Target, a methylated-DNA-[protein]-cysteine S-methyltransferase DNA binding domain-containing protein from Bacillota (possibly a single domain of it): MNAFTKNAVEIIQSIPEGKVMTYGQIAALAGSPRGARQVVRILHSMSRKYKLCWHRVVSAQGKISIKDEEGYRLQIMLLQDEGVVVTNDGYVDLQQYGA

Starting design, an 80-residue minibinder: MSEEEIRRELELLAKIIRDFARWEAKVEALARGEAGGEPPEVLVEILESYPFSSLEAFRRFVRRARERYERLARELERLL

The two are predicted to dock like this:
């Protein structure tokens, strides 16, 4: 596991309950500000093995961007269960809930 | 919520409740020394499909999911 991936995994595991981070924020903190697509790949391939809090990761505007309908709605339910407000259009207020 | 939105939500909640019940039944059977129930790889897949670090966290989520299911089911009945 390379340094960027190791850092990204640790950052995602550290997101507090009730807070979110963006893919770009994680990439920047992991050492590669332009690595947001790599963060997406890490979440896709490693969430099960490392028990990553994938539901706490959103896009740059705070949007839940999972295309699978069940996954999209599960992420909303998981966030709401942590007290995070999600708008009807699938947005999280990053000013309030950004970590 | 529209009737269609309520139905979709109830379907997802039912799946969550069922996933947990399948896991819980196998754990209880194993604790009693009983063979049978779900294959172990299915139970691992179920547990790993959710981002909970502990069974207690998963159980709490499911408890709240059951409560929400009951509320939405009553709301759906009012619309019919």
């Amino acid at each position: 596991m390379n340094a960027f991936t190791k850092n990204a995994v640790e950052i995602i595991q550290s997101i507090p309950e009730g807070k979110v981070m963006t893919y770009g924020q994680i990439a920047a903190l992991a050492g590669s500000p332009r690595g947001a697509r790599q963060v997406v790949r890490i979440l896709h391939s490693m969430s099960r093995k490392y028990k990553l809090c994938w539901h706490r990761v959103v896009s740059a505007q705070g949007k839940i961007s999972i295309k699978d309908e069940e996954g999209y709605r599960l992420q909303i339910m998981l966030l709401q269960d942590e007290g995070v407000v999600v708008t009807n259009d699938g947005y999280v207020d990053l000013q309030q809930y950004g970590a | 919520m529209s009737e269609e939105e309520i139905r979709r939500e109830l379907e997802l909640l039912a799946k969550i409740i069922r996933d947990f019940a399948r896991w819980e039944a196998k754990v209880e059977a194993l604790a009693r020394g009983e063979a049978g129930g779900e294959p172990p790889e299915v139970l691992v897949e179920i547990l790993e499909s959710y981002p909970f670090s502990s069974l207690e966290a998963f159980r709490r989520f499911v408890r709240r999911a059951r409560e929400r299911y009951e509320r939405l089911a009553r709301e759906l009945e009012r619309l019919l």

The site was largely helical, with target Leu74, Met77 and Leu78 forming a nonpolar patch among the charged Glu69, Glu70, Arg73 and Asp81. Target Arg48 and a loop from Lys51 to Arg56 completed it. All structures and binding outcomes below were computed, and none was measured. Each mutant was compared with its parent sequence, the best design up to that point.

The first mutant changed isoleucine 16 to tryptophan, glutamate 48 to aspartate and serine 53 to aspartate. Predicted affinity worsened. In the parent, Ile16 in helix 1 had grazed target Leu74 and Met77, Glu48 in helix 2 had formed a salt bridge with target Arg48, and loop residue Ser53 had lacked a steady partner. The mutant could not be placed reliably, leaving its contacts unknown.

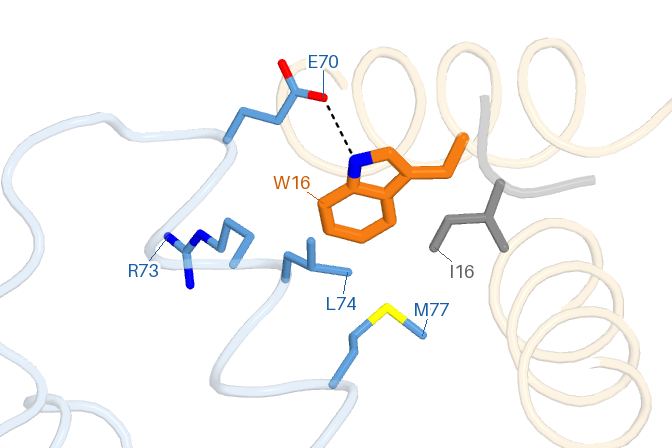
Isoleucine 16 to tryptophan near target Glu70, Arg73, Leu74 and Met77, with the old side chain gray, the new one orange and target residues blue. Throughout, dashed lines are the polar contacts of just the one model drawn; the text goes by what most predictions agree on, which may be fewer bonds.

Between the parent and a mutant changing arginine 8 to leucine, glutamate 48 to threonine and phenylalanine 52 to tryptophan, the better predicted binder was the parent. No dependable complex emerged. The substitutions removed the charges that had paired with target Glu69 and Arg48 and enlarged the loop ring resting on target Leu78, any of which might have mattered.

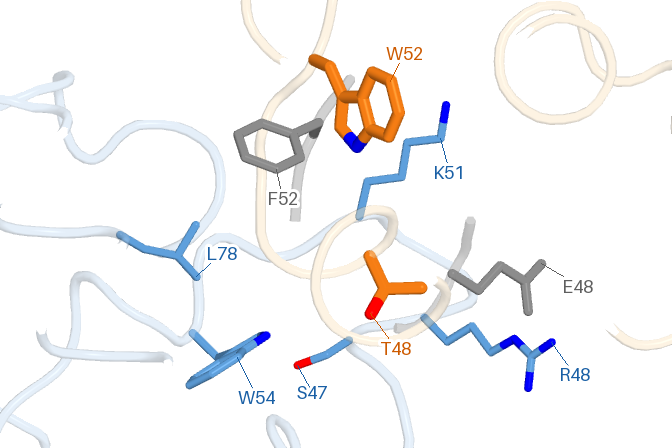
Glutamate 48 to threonine and phenylalanine 52 to tryptophan near target Arg48, Lys51, Trp54 and Leu78.

Changing arginine 8 to asparagine, leucine 12 to aspartate and arginine 64 to asparagine seemed to hurt predicted binding severely. The mutant's position was unresolved. Neutral asparagines could not reproduce the salt bridges to target Glu69 and Asp81, and a carboxylate probably suited target Met77 less well than Leu12 had.

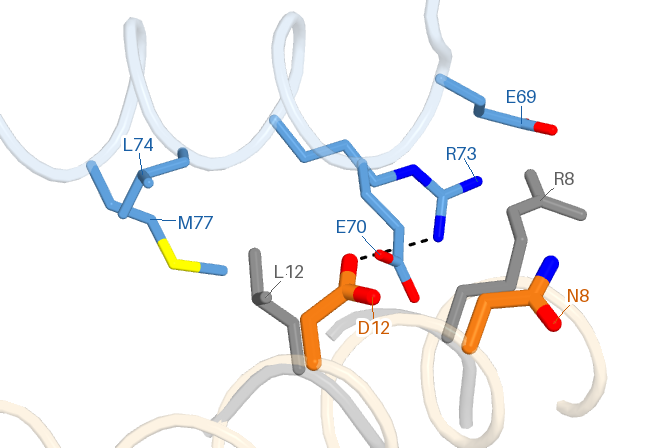
Leucine 12 to aspartate and arginine 8 to asparagine near target Glu69, Arg73 and Met77.

With isoleucine 16 to tryptophan and serine 53 to aspartate, modelled binding probably deteriorated. No trustworthy structure showed what replaced Ile16's light contact with target Leu74 and Met77. Retaining the binder's Glu48 had thus not rescued the first mutant.

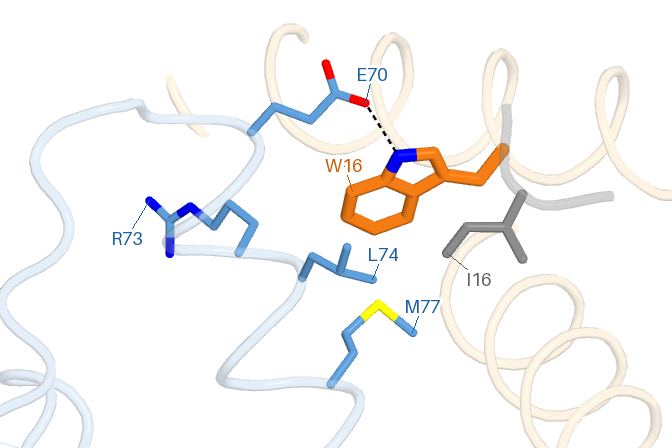
Isoleucine 16 to tryptophan beside target Glu70, Arg73, Leu74 and Met77.

Isoleucine 16 to tryptophan was next paired with glutamate 48 to aspartate. Predicted affinity fell. The binding geometry was again uncertain, as was the fate of the bridge to target Arg48. Trp16 was common to three weaker mutants, but had not been tested alone.

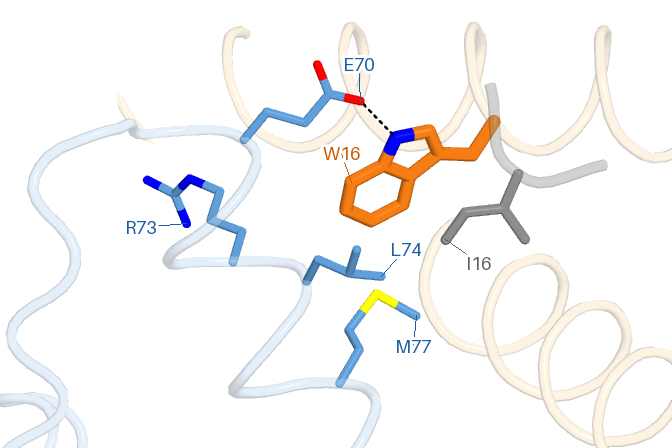
Isoleucine 16 to tryptophan, drawn with target Glu70, Arg73, Leu74 and Met77.

Of the parent and a mutant changing leucine 13 to glutamine and arginine 64 to lysine, the parent was expected to bind better. The mutant had no well-defined placement. Glutamine was a polar substitute for a leucine lying against target Met77, while lysine in helix 3 kept the charge but offered target Asp81 fewer hydrogen-bonding options.

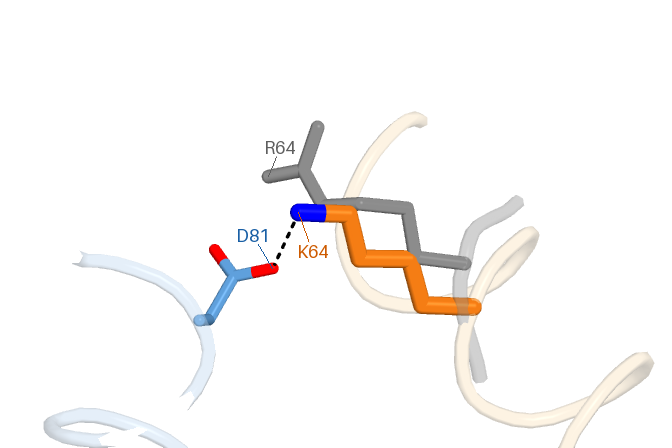
Arginine 64 to lysine beside target Asp81.

Changing leucine 47 to glutamine and glutamate 48 to aspartate appeared to help predicted binding. Leu47 had brushed target Lys51, whereas Gln47 made no persistent contact, and the shorter Asp48 preserved both the packing and the salt bridge with target Arg48. These contacts did not explain the gain. This mutant became the parent sequence.

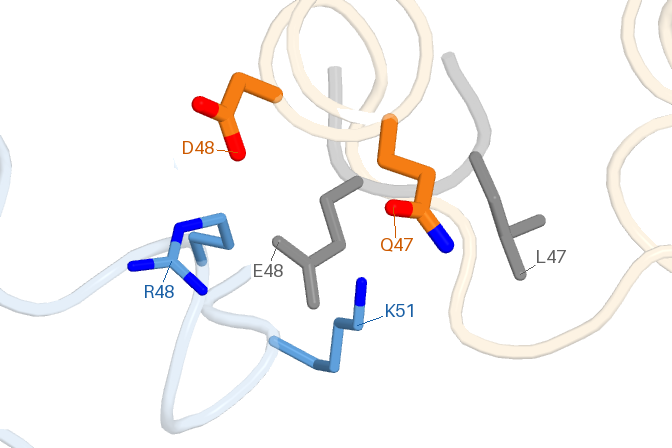
Glutamate 48 to aspartate and leucine 47 to glutamine near target Arg48 and Lys51.

With leucine 13 to tyrosine, phenylalanine 52 to glutamine and arginine 68 to lysine, computed binding probably deteriorated sharply. No reliable arrangement was found. Leu13 and Phe52 had covered target Met77 and Leu78, so their more polar replacements were likelier causes than the change at Arg68, which had only skimmed target Gln80.

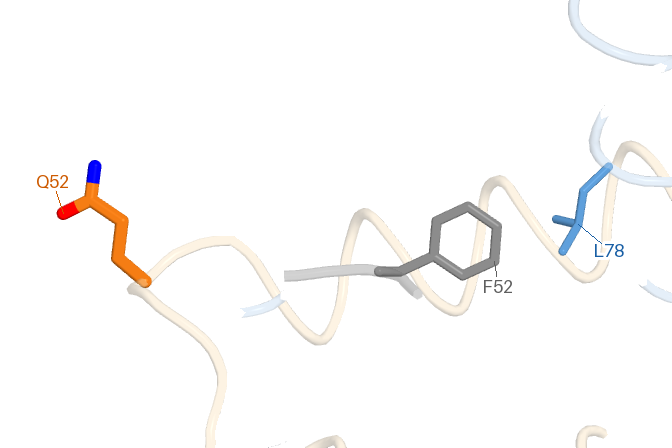
Phenylalanine 52 to glutamine near target Leu78, with the mutant overlaid on the earlier design's pose.

The next mutant changed glutamate 9 to phenylalanine and lysine 15 to glutamate. Predicted affinity worsened greatly. In the parent, these helix 1 residues had formed salt bridges with target Arg73 and Glu70, respectively. The new complex was indeterminate, but neither bridge was chemically possible any longer, and Glu15 may have repelled target Glu70.

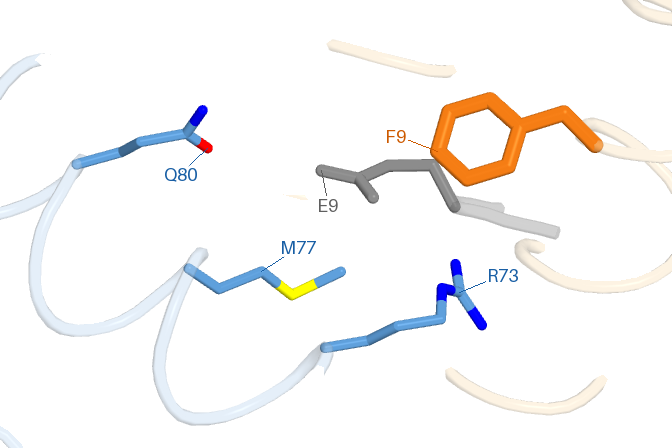
Glutamate 9 to phenylalanine near target Arg73, Met77 and Gln80, with the mutant overlaid on the earlier design's pose.

Between the parent and a mutant changing isoleucine 16 to tryptophan and phenylalanine 52 to glutamate, the parent was by far the better predicted binder. The mutant could not be positioned with confidence. Exchanging the ring against target Leu78 for a charge was plausibly costly, although Trp16's share could not be separated.

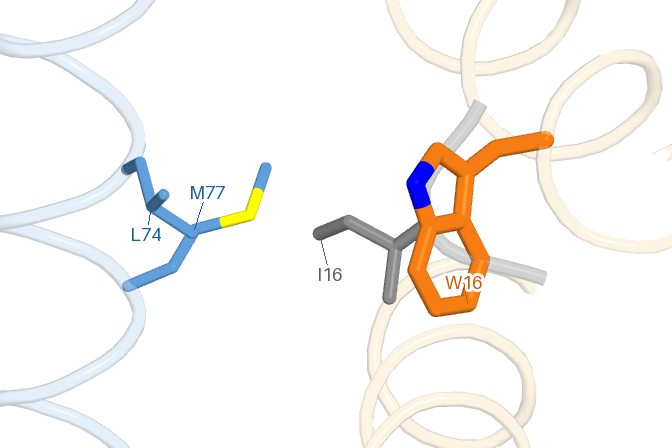
Isoleucine 16 to tryptophan near target Leu74 and Met77, with the mutant overlaid on the earlier design's pose.

Changing phenylalanine 61 to tyrosine and arginine 64 to phenylalanine seemed to harm predicted binding greatly. The model settled on no clear complex. In helix 3, Phe61 had lain against target Leu78 and Asp81, where an added hydroxyl may have fitted poorly, and Phe64 could not replace the arginine's salt bridge to target Asp81.

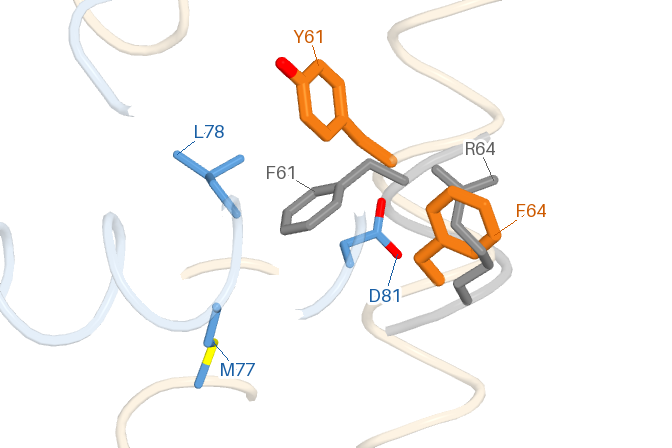
Phenylalanine 61 to tyrosine and arginine 64 to phenylalanine near target Met77, Leu78 and Asp81, with the mutant overlaid on the earlier design's pose.

With arginine 8 to glutamine and serine 53 to leucine, modelled binding probably declined steeply. Gln8 sat against target Arg73, which Arg8 had only grazed in this parent, and Leu53 contacted target Lys51 as serine had. However, the binder's Glu9 lost its salt bridge to target Arg73, which may account for part of the decline.

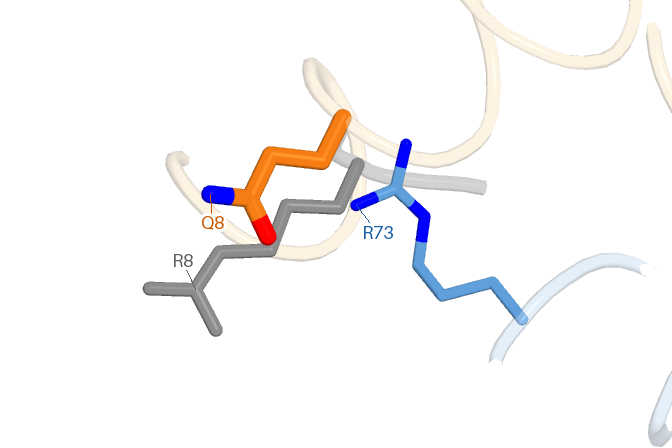
Arginine 8 to glutamine beside target Arg73.

Arginine 8 to tyrosine was combined with phenylalanine 52 to methionine. Predicted affinity dropped substantially. No credible structure was obtained. Tyrosine removed a positive charge near target Glu69 and Arg73, and flexible methionine, though nonpolar, may have covered target Leu78 less effectively than the ring had.

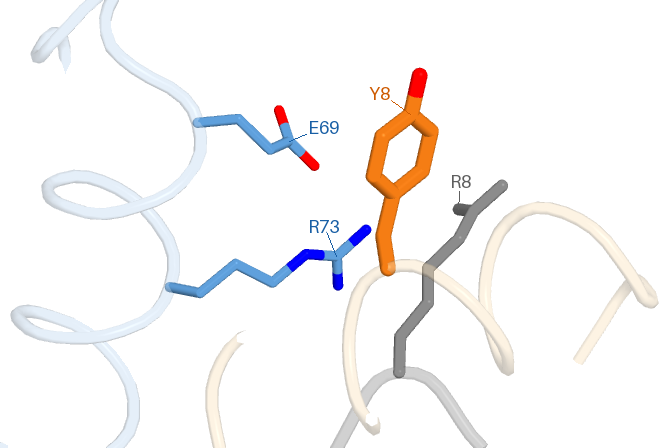
Arginine 8 to tyrosine near target Glu69 and Arg73.

Of the parent and a mutant changing isoleucine 16 to tryptophan and phenylalanine 20 to methionine, the mutant was by far the better predicted binder. Where Ile16 had just reached target Leu74 and Met77, Trp16 lay against both, as well as Glu70 and Arg73, and hydrogen-bonded to Glu70. An indole suits such a mixed surface, offering a broad nonpolar face and a hydrogen-bond donor.

The binder also shifted. Its Arg8 gained a salt bridge to target Glu69, and its Arg60 bridged to target Glu17 and hydrogen-bonded to the backbone of target Asp81, while its Glu9 and Leu12 left target Met77. Neither residue at binder position 20, in helix 1, steadily touched the target. Since every earlier Trp16 mutant had retained Phe20, methionine may have made room for the indole, but neither substitution was isolated. Both entered the parent sequence.

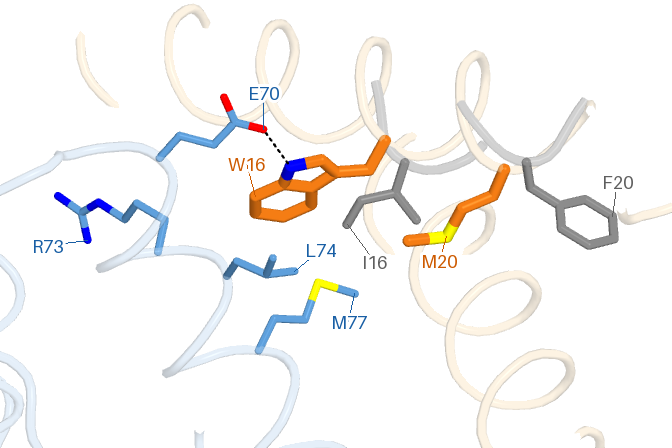
Isoleucine 16 to tryptophan and phenylalanine 20 to methionine, with target Glu70, Arg73, Leu74 and Met77.

Changing arginine 22 to proline and serine 53 to aspartate seemed neutral for predicted binding. Position 22 in helix 1 had no stable target contact before or after. Whereas Ser53 had lightly touched target Cys53 and Arg56, Asp53 rested against the cysteine and formed a salt bridge with the arginine. Repulsion from nearby target Glu17, or helix strain from proline, may have offset this. The parent was kept.

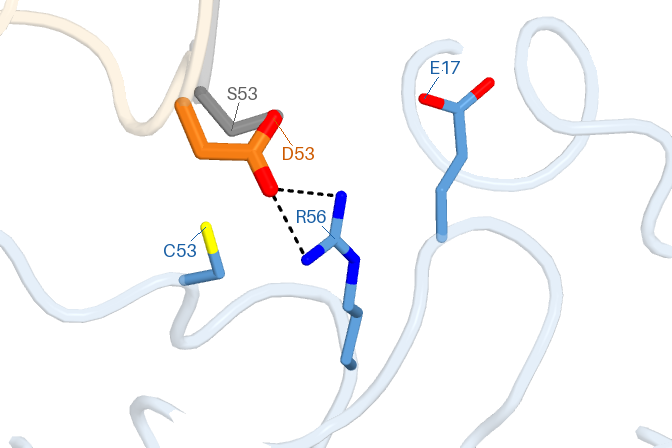
Serine 53 to aspartate near target Glu17, Cys53 and Arg56.

With proline 40 to alanine, valine 44 to serine and serine 53 to aspartate, computed binding probably improved. Asp53 again met target Cys53 and bridged to Arg56, close to Glu17. In helix 2, Ser44 hydrogen-bonded to target Lys51, which valine had only brushed, while position 40 stayed out of steady contact. The polar pairings plausibly helped, although credit could not be divided. All three substitutions were carried forward.

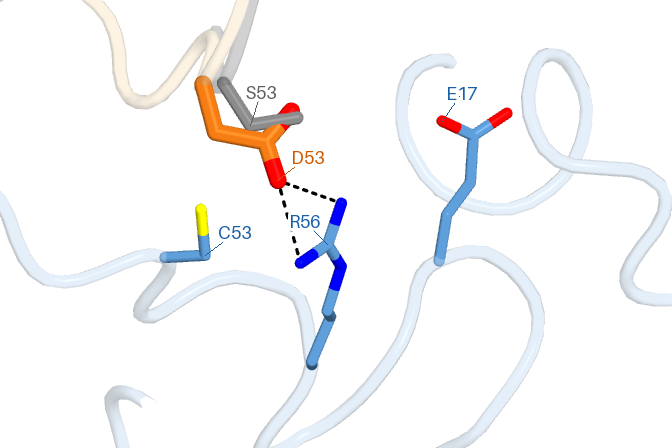
Serine 53 to aspartate, drawn with target Glu17, Cys53 and Arg56.

Glutamine 47 to tyrosine was combined with arginine 60 to histidine. Predicted affinity worsened greatly. Tyr47 kept the contact Gln47 now made with target Lys51 and added a hydrogen bond to the backbone of target Leu52. His60 still touched target Asp81, but lacked arginine's salt bridges to Glu17 and Asp81 and its backbone hydrogen bond, probably because histidine is shorter and mostly uncharged. Binder Leu13 also lost target Met77, and Ser44 lost its bond to target Lys51.

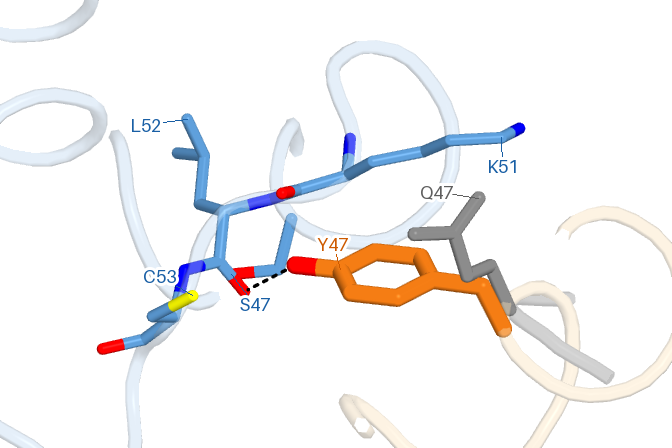
Glutamine 47 to tyrosine near target Ser47, Lys51, Leu52 and Cys53.

The best design carried Trp16, Met20, Ala40, Ser44, Gln47, Asp48 and Asp53. It had a confidently modelled interface and was predicted to bind far better than the starting design.

Final design: MSEEEIRRELELLAKWIRDMARWEAKVEALARGEAGGEPAEVLSEIQDSYPFDSLEAFRRFVRRARERYERLARELERLL

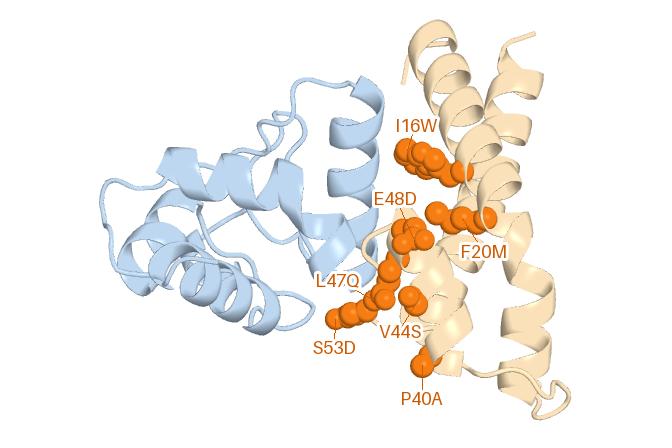
The final complex, with the target pale blue, the binder pale orange and side chains differing from the start as orange spheres.

Overall, the predictions favored nonpolar cover for target Leu74, Met77 and Leu78, supplied by binder Leu13, Trp16, Tyr50, Pro51, Phe52 and Phe61, with Leu12 alongside at target Glu70 and Arg73. Tryptophan at position 16 was favored only in the company of Met20. Around this core, they favored positive side chains facing the target's acids: Arg8 at Glu69, Lys15 at Glu70, Arg60 at Glu17 and Asp81, and Arg64 at Asp81. The target's basic loop residues suited small polar partners, with binder Ser44 at Lys51 and Asp53 at Arg56.

The predictions disfavored mutants that removed or reversed those positive charges, exchanged Arg64 even for lysine, put more polar groups at binder positions 12, 13 or 61, or replaced Phe52. Because every mutant combined substitutions, these preferences remained inferences about individual positions.